Side-chain replacements in a minibinder against a Streptomyces DUF1963 protein

The target is a DUF1963 domain-containing protein from Streptomyces.

Target sequence: MNRTAWEEASLRLLDDVYAFAATGPSAHPDWRDDVLAVMNHEVDDPRGWNVLDWETDKEERTTAGPSFPFHPPSREILDERLFPVTPETAERLLVTMTYDWGSVPQDEEAAAGANADARTLLSRYGEQISCYSNITRARATPSPDLTDGVDGWVSLTQYDGDFGFVVVSPEEVGVFWSFNPI

Starting binder sequence: SGLEEVKENALKDLKKKLKEGKASPEDQKRAVKSVKEQFDILKELAEKWIEKMVEEGKLTEEEAREEARADVEYRMERNVRKVLNILKNRRQ

In silico complex, binder last:
Amino acid sequence: MNRTAWEEASLRLLDDVYAFAATGPSAHPDWRDDVLAVMNHEVDDPRGWNVLDWETDKEERTTAGPSFPFHPPSREILDERLFPVTPETAERLLVTMTYDWGSVPQDEEAAAGANADARTLLSRYGEQISCYSNITRARATPSPDLTDGVDGWVSLTQYDGDFGFVVVSPEEVGVFWSFNPI
Amino acid sequence: SGLEEVKENALKDLKKKLKEGKASPEDQKRAVKSVKEQFDILKELAEKWIEKMVEEGKLTEEEAREEARADVEYRMERNVRKVLNILKNRRQ
Repeated sequence: MNRTAWEEASLRLLDDVYAFAATGPSAHPDWRDDVLAVMNHEVDDPRGWNVLDWETDKEERTTAGPSFPFHPPSREILDERLFPVTPETAERLLVTMTYDWGSVPQDEEAAAGANADARTLLSRYGEQISCYSNITRARATPSPDLTDGVDGWVSLTQYDGDFGFVVVSPEEVGVFWSFNPI
Repeated sequence: SGLEEVKENALKDLKKKLKEGKASPEDQKRAVKSVKEQFDILKELAEKWIEKMVEEGKLTEEEAREEARADVEYRMERNVRKVLNILKNRRQ
């Protein structure tokens, strides 16, 4: 897969001051430890940051702590607040981030760019992936209806408003989060 | 400046929509703070970008400021929508 295509899709989808996007190796027996390493900024992310997010995140990290934007995470927090979602739902969550957490246009042409970028972003991790999200509708089903956007989350950041997902594959994990300091 | 006008227009729009949505005084204060903070970051990035484009001879200062204003305006409109969606959706 072309890393440049993944980087550009990531920059378009998470082109926001308050976003986190990073990937790291699957190096532990338990994927939660791989996700924690990413959330704690303990990995060299090959390309998960755009220039805007990186500049903002650097400044916030030095004043807000080593796990910014996440409230110091733990395995227990991940177990309690992440729920399985389908890869299609994870793609939809990425698209919803570009539509400011609200409704995605039903006109296929209007959303075609964001949909293509979401597929490109997830294609990095291959076909053997598992996805987990903090959205509360995922408690009931891995494929919740997101037609009207995201309406409920169990926060993993120090802010009241955040949602995202993690993707787990044999070789890498990815962490993709949208938040706002409300 | 043109960027300050973008800020004031975004805050005016936000405050109007918060009133229409009957947001609590606490939520209104936090939303206004969030939008102001995002503008400050965007302004700093825009000013650096303008300086770079002019220094490199790629754009006149007027051209660079017009493009930066449009970009910041677009991003501020998105931030206002995001804040309003968060407040609407967090406990429906």

All structures and binding effects described here are computed predictions, and none has been measured.

Step 1. R75K, in helix 3 of the binder, gives a predicted loss against the starting design. Arginine forms a salt bridge with target D15 and a hydrogen bond to its backbone, whereas lysine only grazes that residue. Positive charge alone seems insufficient, and the reach and branched guanidinium group of arginine probably matter. The starting design remains the current lead.

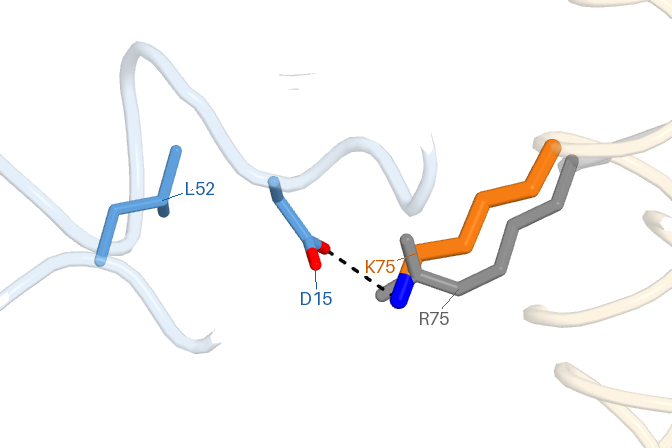
R75K beside target D15 and L52, with the old side chain in gray, the new one in orange and target residues in blue. Here and below, any dashes link polar atoms that lie close in one sampled model; the discussion ignores those that don't recur across predictions.

Step 2. K82H+N89K brings a large predicted loss. In the current lead, K82 of helix 3 pairs with target D16 and lies against D100 and W101, while the binder's N89 rests on target D151. The variant cannot be placed reliably on the target, so its contacts are unknown, and this step alone cannot separate the two replacements.

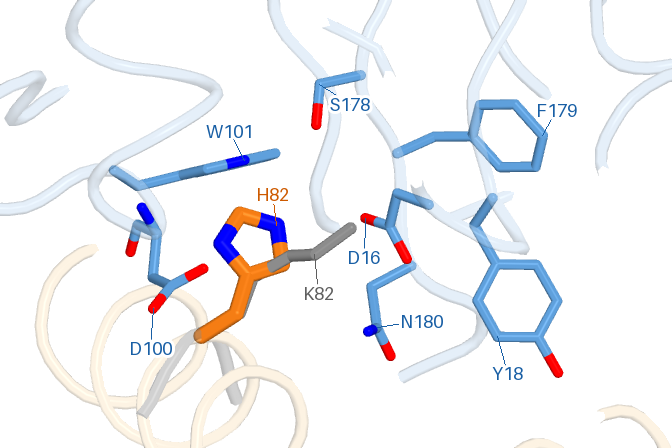
K82H near target D16, D100 and W101, with the variant laid onto the earlier design's pose.

Step 3. For N79L, also in helix 3, the result is a predicted loss. The asparagine has no persistent partner here, and leucine merely brushes target N180. Elsewhere, binder S34 and R75 lose their hydrogen bonds to target N180 and the D15 backbone, respectively, and binder I41 leaves target V17. A nonpolar group at this position may disturb the fit while adding little packing.

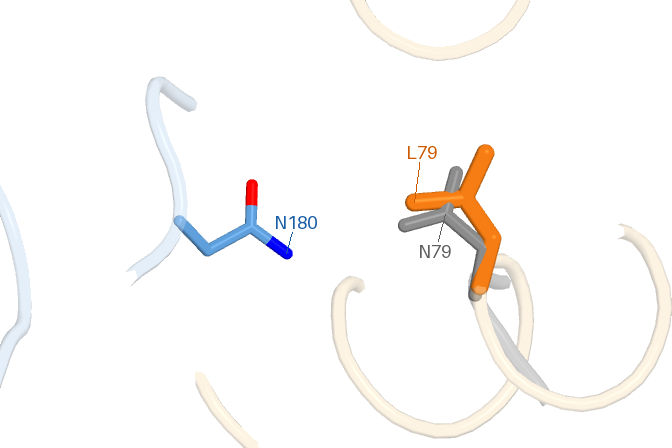
N79L next to target N180.

Step 4. K82H on its own produces a large predicted loss. Again there is no dependable model of the complex, so this replacement is enough to account for step 2. Histidine is shorter than lysine and mostly uncharged at neutral pH, which probably leaves it unable to maintain the salt bridge to target D16.

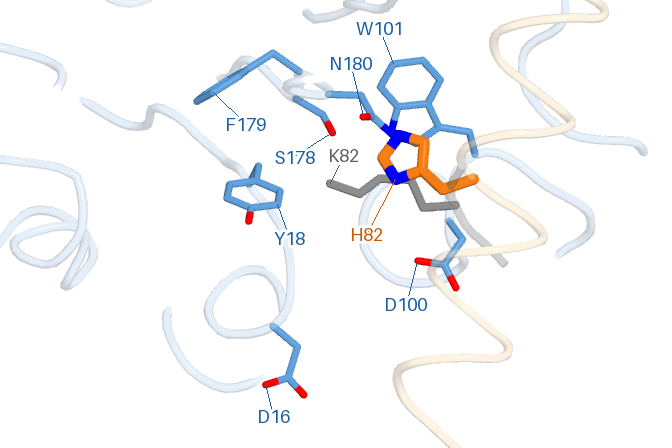
K82H among target D16, Y18, D100, W101 and N180.

Step 5. N85Q leads to a large predicted loss. The helix 3 asparagine forms a hydrogen bond to the backbone of target D100, and with glutamine the binder's placement becomes uncertain. Both side chains end in an amide, which suggests that the site has little tolerance for an extra methylene group.

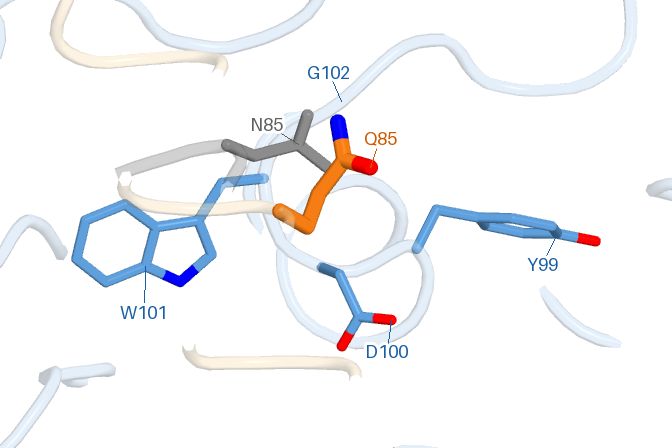
N85Q alongside target Y99, D100, W101 and G102.

Step 6. A large predicted loss follows R78N+I86W. Binder R78 normally forms a salt bridge with target D100 and hydrogen bonds to the M97 and T98 backbone. Binder I86 nestles against target W101, W153, N180 and I182. No trustworthy arrangement emerges for the variant. Asparagine lacks arginine's charge and reach, and tryptophan may be too bulky, so either helix 3 replacement could be responsible.

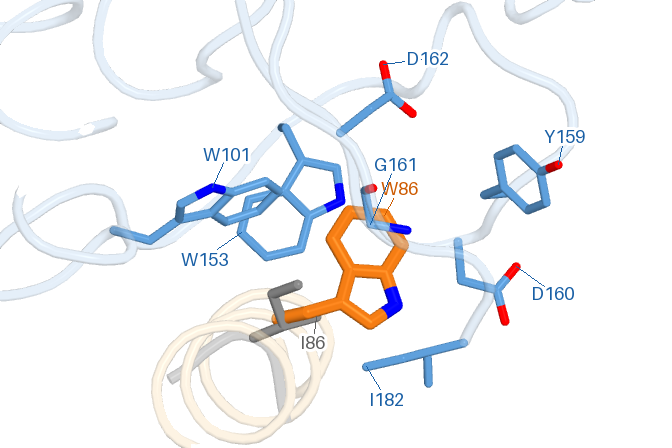
I86W amid target W101, W153 and I182, with the variant superimposed on the earlier design's pose.

Step 7. With K82E+I86V, the predicted loss is large. The binding geometry is unresolved, but glutamate would bring negative charge to where lysine meets target D16 and D100, and valine would offer less surface to target W101 and W153. Repulsion is a plausible cause, although the effect of valine is not isolated.

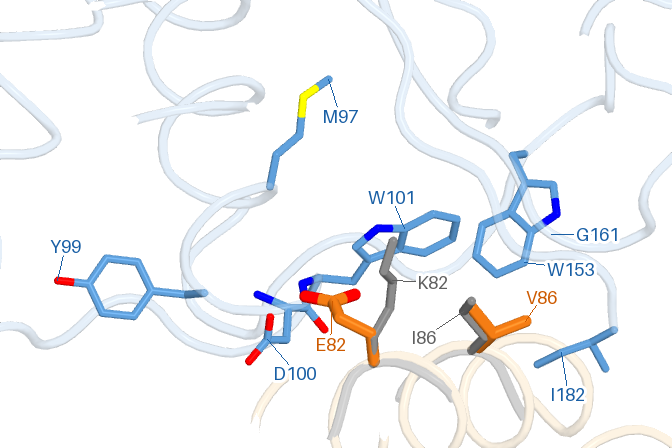
K82E+I86V near target D100, W101, W153 and I182, with the variant laid onto the earlier design's pose.

Step 8. Q38L+K82W results in a large predicted loss. Binder Q38, in helix 2, originally leans on target Y18, and the variant yields no credible complex for comparison. Tryptophan cannot reproduce the lysine's salt bridge to target D16, a limitation shared by histidine and glutamate. The part played by leucine remains unknown.

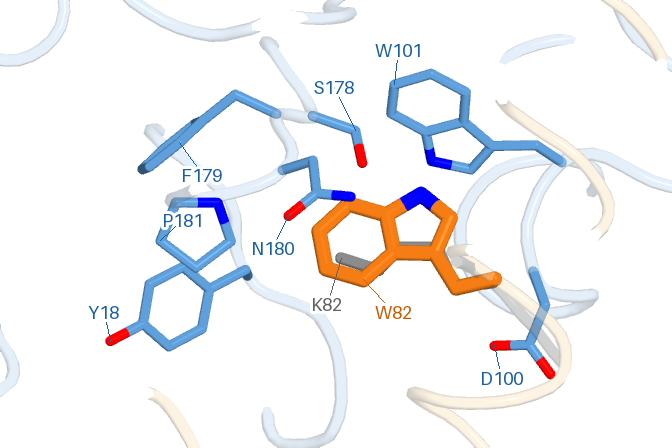
K82W with target Y18, D100, W101, F179 and N180.

Step 9. E37M, in helix 2, gives a predicted gain. Glutamate only skims target Y18 and P181, whereas methionine settles against P181. A flexible nonpolar side chain probably suits the proline ring, and removing a negative charge may also help against this acidic target. The variant becomes the current lead, and E37M is carried forward.

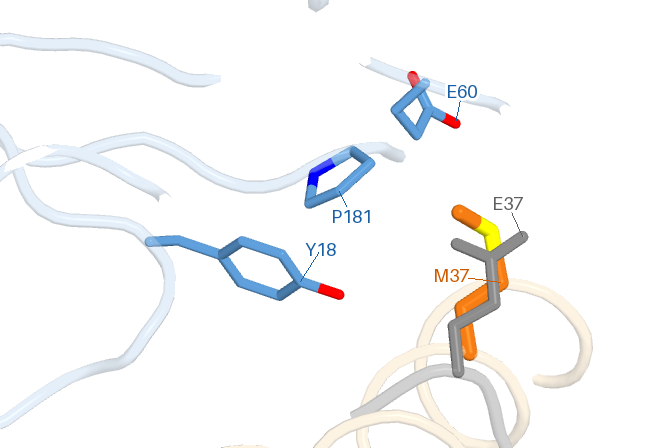
E37M beside target Y18, E60 and P181.

Step 10. M37N shows a predicted loss relative to the current lead. Asparagine exchanges the packing against target P181 for a hydrogen bond to Y18, and binder R78 gains a salt bridge with target D15. However, binder S34 loses its contacts with target P181 and I182, and binder K82 no longer rests on target N180. The new polar interactions apparently fail to compensate, and methionine stays.

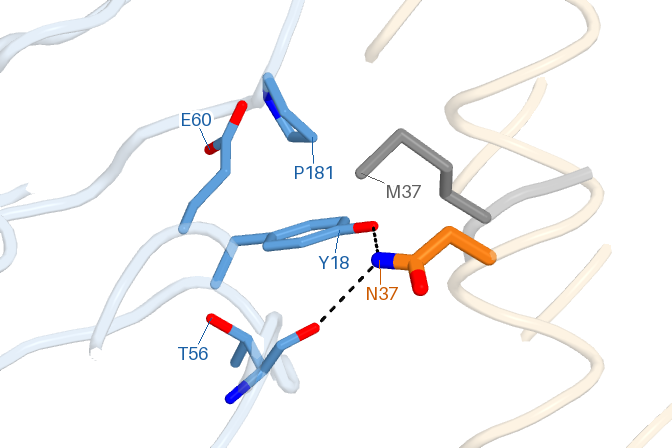
M37N with target Y18, T56, E60 and P181.

Step 11. S34K incurs a large predicted loss. The small helix 2 serine forms hydrogen bonds to target N180 and the P181 backbone and sits against I182, at the end of the target chain. With lysine, the binder has no well-defined position. A long charged side chain is probably hard to accommodate where the two proteins approach so closely.

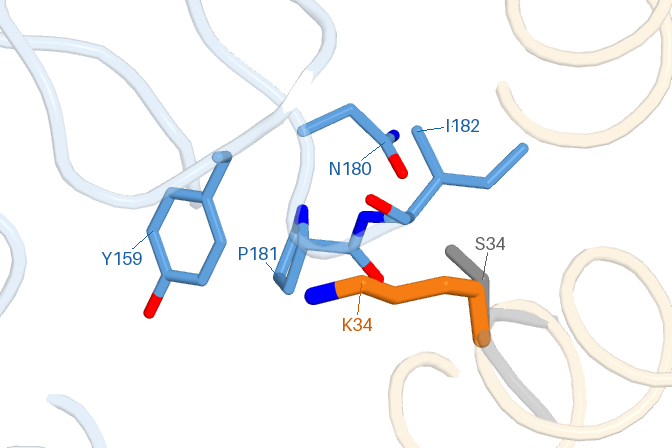
S34K near target N180, P181 and I182, with the variant overlaid on the earlier design's pose.

Step 12. The outcome of N89L is a large predicted loss. In the current lead, this asparagine near the end of helix 3 contacts target D151 and W153 and forms a hydrogen bond to the V150 backbone. The variant cannot be positioned with confidence. Leucine is broadly similar in shape but has no polar group, suggesting that hydrogen bonding matters here.

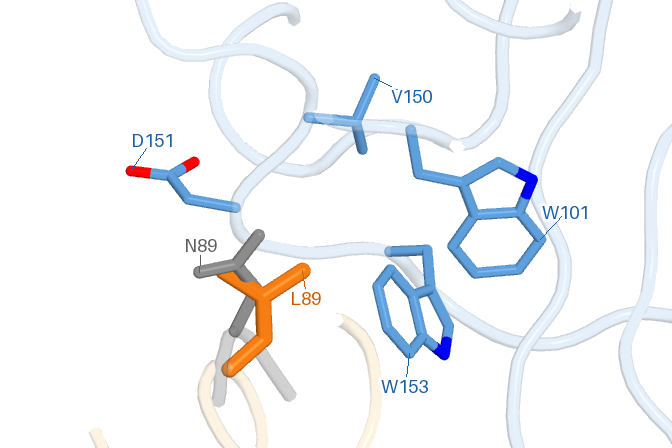
N89L beside target W101, V150, D151 and W153.

Step 13. Q38H+R90M brings a predicted gain. Histidine, like glutamine, lies against target Y18, perhaps matching the aromatic ring better. In the binder's terminal loop, methionine gives up arginine's packing against target W153 and its salt bridge with D160, and simply rests on D160. These contacts do not clearly explain the gain, and neither replacement can be credited alone. Both join E37M in the current lead.

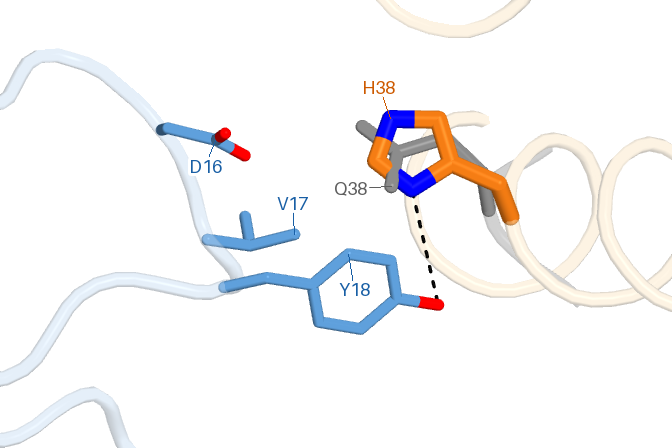
Q38H next to target D16, V17 and Y18.

Step 14. For R30A+S34W, both in helix 2, the predicted loss is large. Alanine keeps none of arginine's interactions: the salt bridge to target D160 and the backbone hydrogen bond and packing with I182. Tryptophan still touches target I182 but lacks serine's hydrogen bonds to N180 and P181. Binder N79 also loses the hydrogen bond to target N180 that it makes in the current lead. Together, the replacements appear to dismantle the polar network around the target's tail.

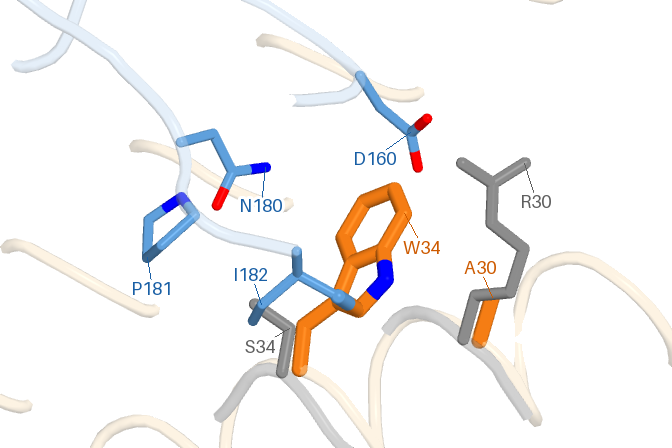
R30A+S34W with target D160, N180, P181 and I182.

Step 15. M37V+N89R yields a predicted loss. In the current lead, methionine only lightly contacts target Y18 and P181, and valine retains just the faint Y18 contact. Arginine preserves asparagine's packing against target D151 and W153 and adds hydrogen bonds to the D148 and V150 backbone, while binder I41 picks up target W54. The contacts offer no clear explanation, and show that added interactions need not improve a design.

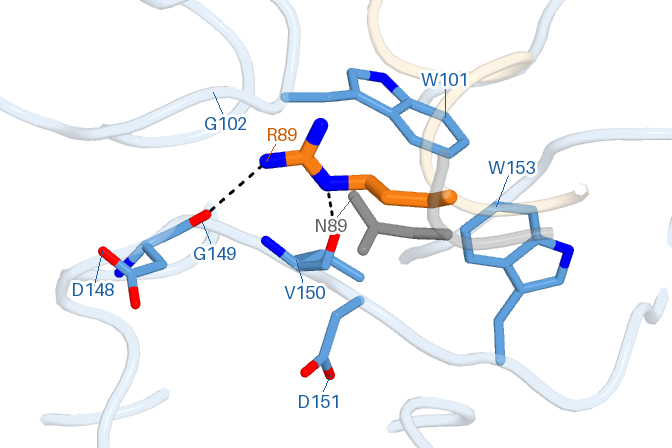
N89R among target D148, V150, D151 and W153.

Step 16. R78Y+I86Y causes a large predicted loss. Binder R78 ties target D100 to the interface by a salt bridge and hydrogen-bonds to the backbone at D15, M97 and T98. Binder I86 fits among target W101, W153, G161 and N180. The variant has no reliable bound arrangement. As in step 6, lost charge, excess bulk or both could be the cause.

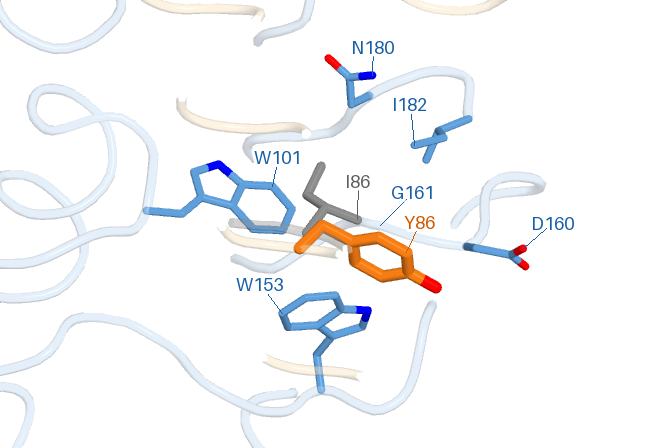
I86Y near target W101, W153, G161 and N180, with the variant superimposed on the earlier design's pose.

Step 17. A large predicted loss accompanies R75E+R81H. Glutamate replaces arginine's salt bridge and hydrogen bond to target D15 with a nearby like charge. Histidine still lies against target D100 but makes a hydrogen bond in place of a salt bridge. Binder K82, N85 and N89 gain packing against target D100, G102 and V150, respectively, while binder M90 leaves target D160. Poorer charge matching probably outweighs the added packing.

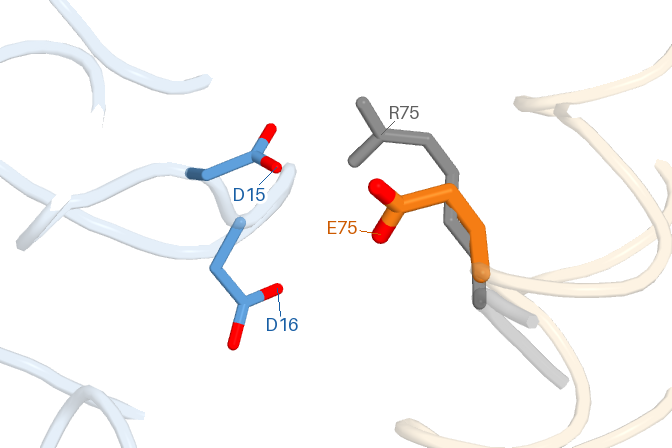
R75E beside target D15 and D16.

Step 18. N79Y+L87F gives a large predicted loss. Locally, little seems amiss: tyrosine keeps the hydrogen bond to target N180 and adds packing against Y18 and N180, and phenylalanine contacts target I182 as leucine does. However, binder S34, R75 and R78 lose hydrogen bonds to the target backbone at P181, D15 and M97, respectively. One or both larger rings may shift the binder enough to strain these bonds.

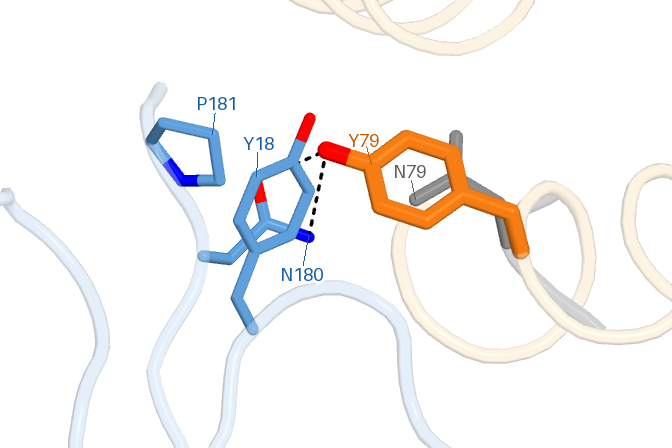
N79Y with target Y18, N180 and P181.

The best design overall is the current lead from step 13. It carries E37M+Q38H+R90M, has a confidently modelled interface and represents a large predicted gain over the start.

Final binder sequence: SGLEEVKENALKDLKKKLKEGKASPEDQKRAVKSVKMHFDILKELAEKWIEKMVEEGKLTEEEAREEARADVEYRMERNVRKVLNILKNMRQ

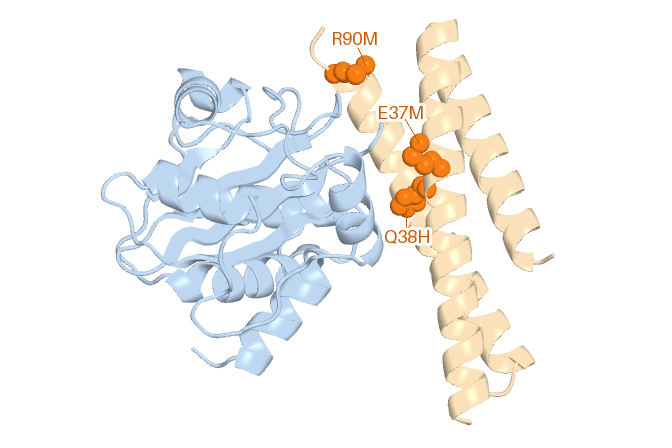
The final complex, with the target in pale blue, the binder in pale orange and the side chains that differ from the start as orange spheres.

Against this target, the predictions favor long, positively charged side chains along binder helix 3: R75 for target D15, R78 and R81 for target D100, and K82 for target D16. They also favor compact polar residues at close approaches, with binder S34 and N79 at target N180, N85 at the target's D100 backbone and N89 beside target D151. Binder I86 and L87 supply aliphatic packing against the target's W101, W153 and I182 patch, and binder R30 links target D160 and I182. Near target Y18 and P181, the preferred binder has methionine at 37, retains I41 and carries H38, whose benefit is seen only together with M90.

The predictions argue against removing or reversing the positive charges that helix 3 presents to the target, enlarging S34, or placing leucine at 79 or 89. Aromatic rings at binder positions 79, 86 and 87 also look unfavorable, though that evidence comes only from paired replacements. Even the conservative R75K and N85Q are predicted losses, so side-chain length and shape appear to matter alongside chemical class.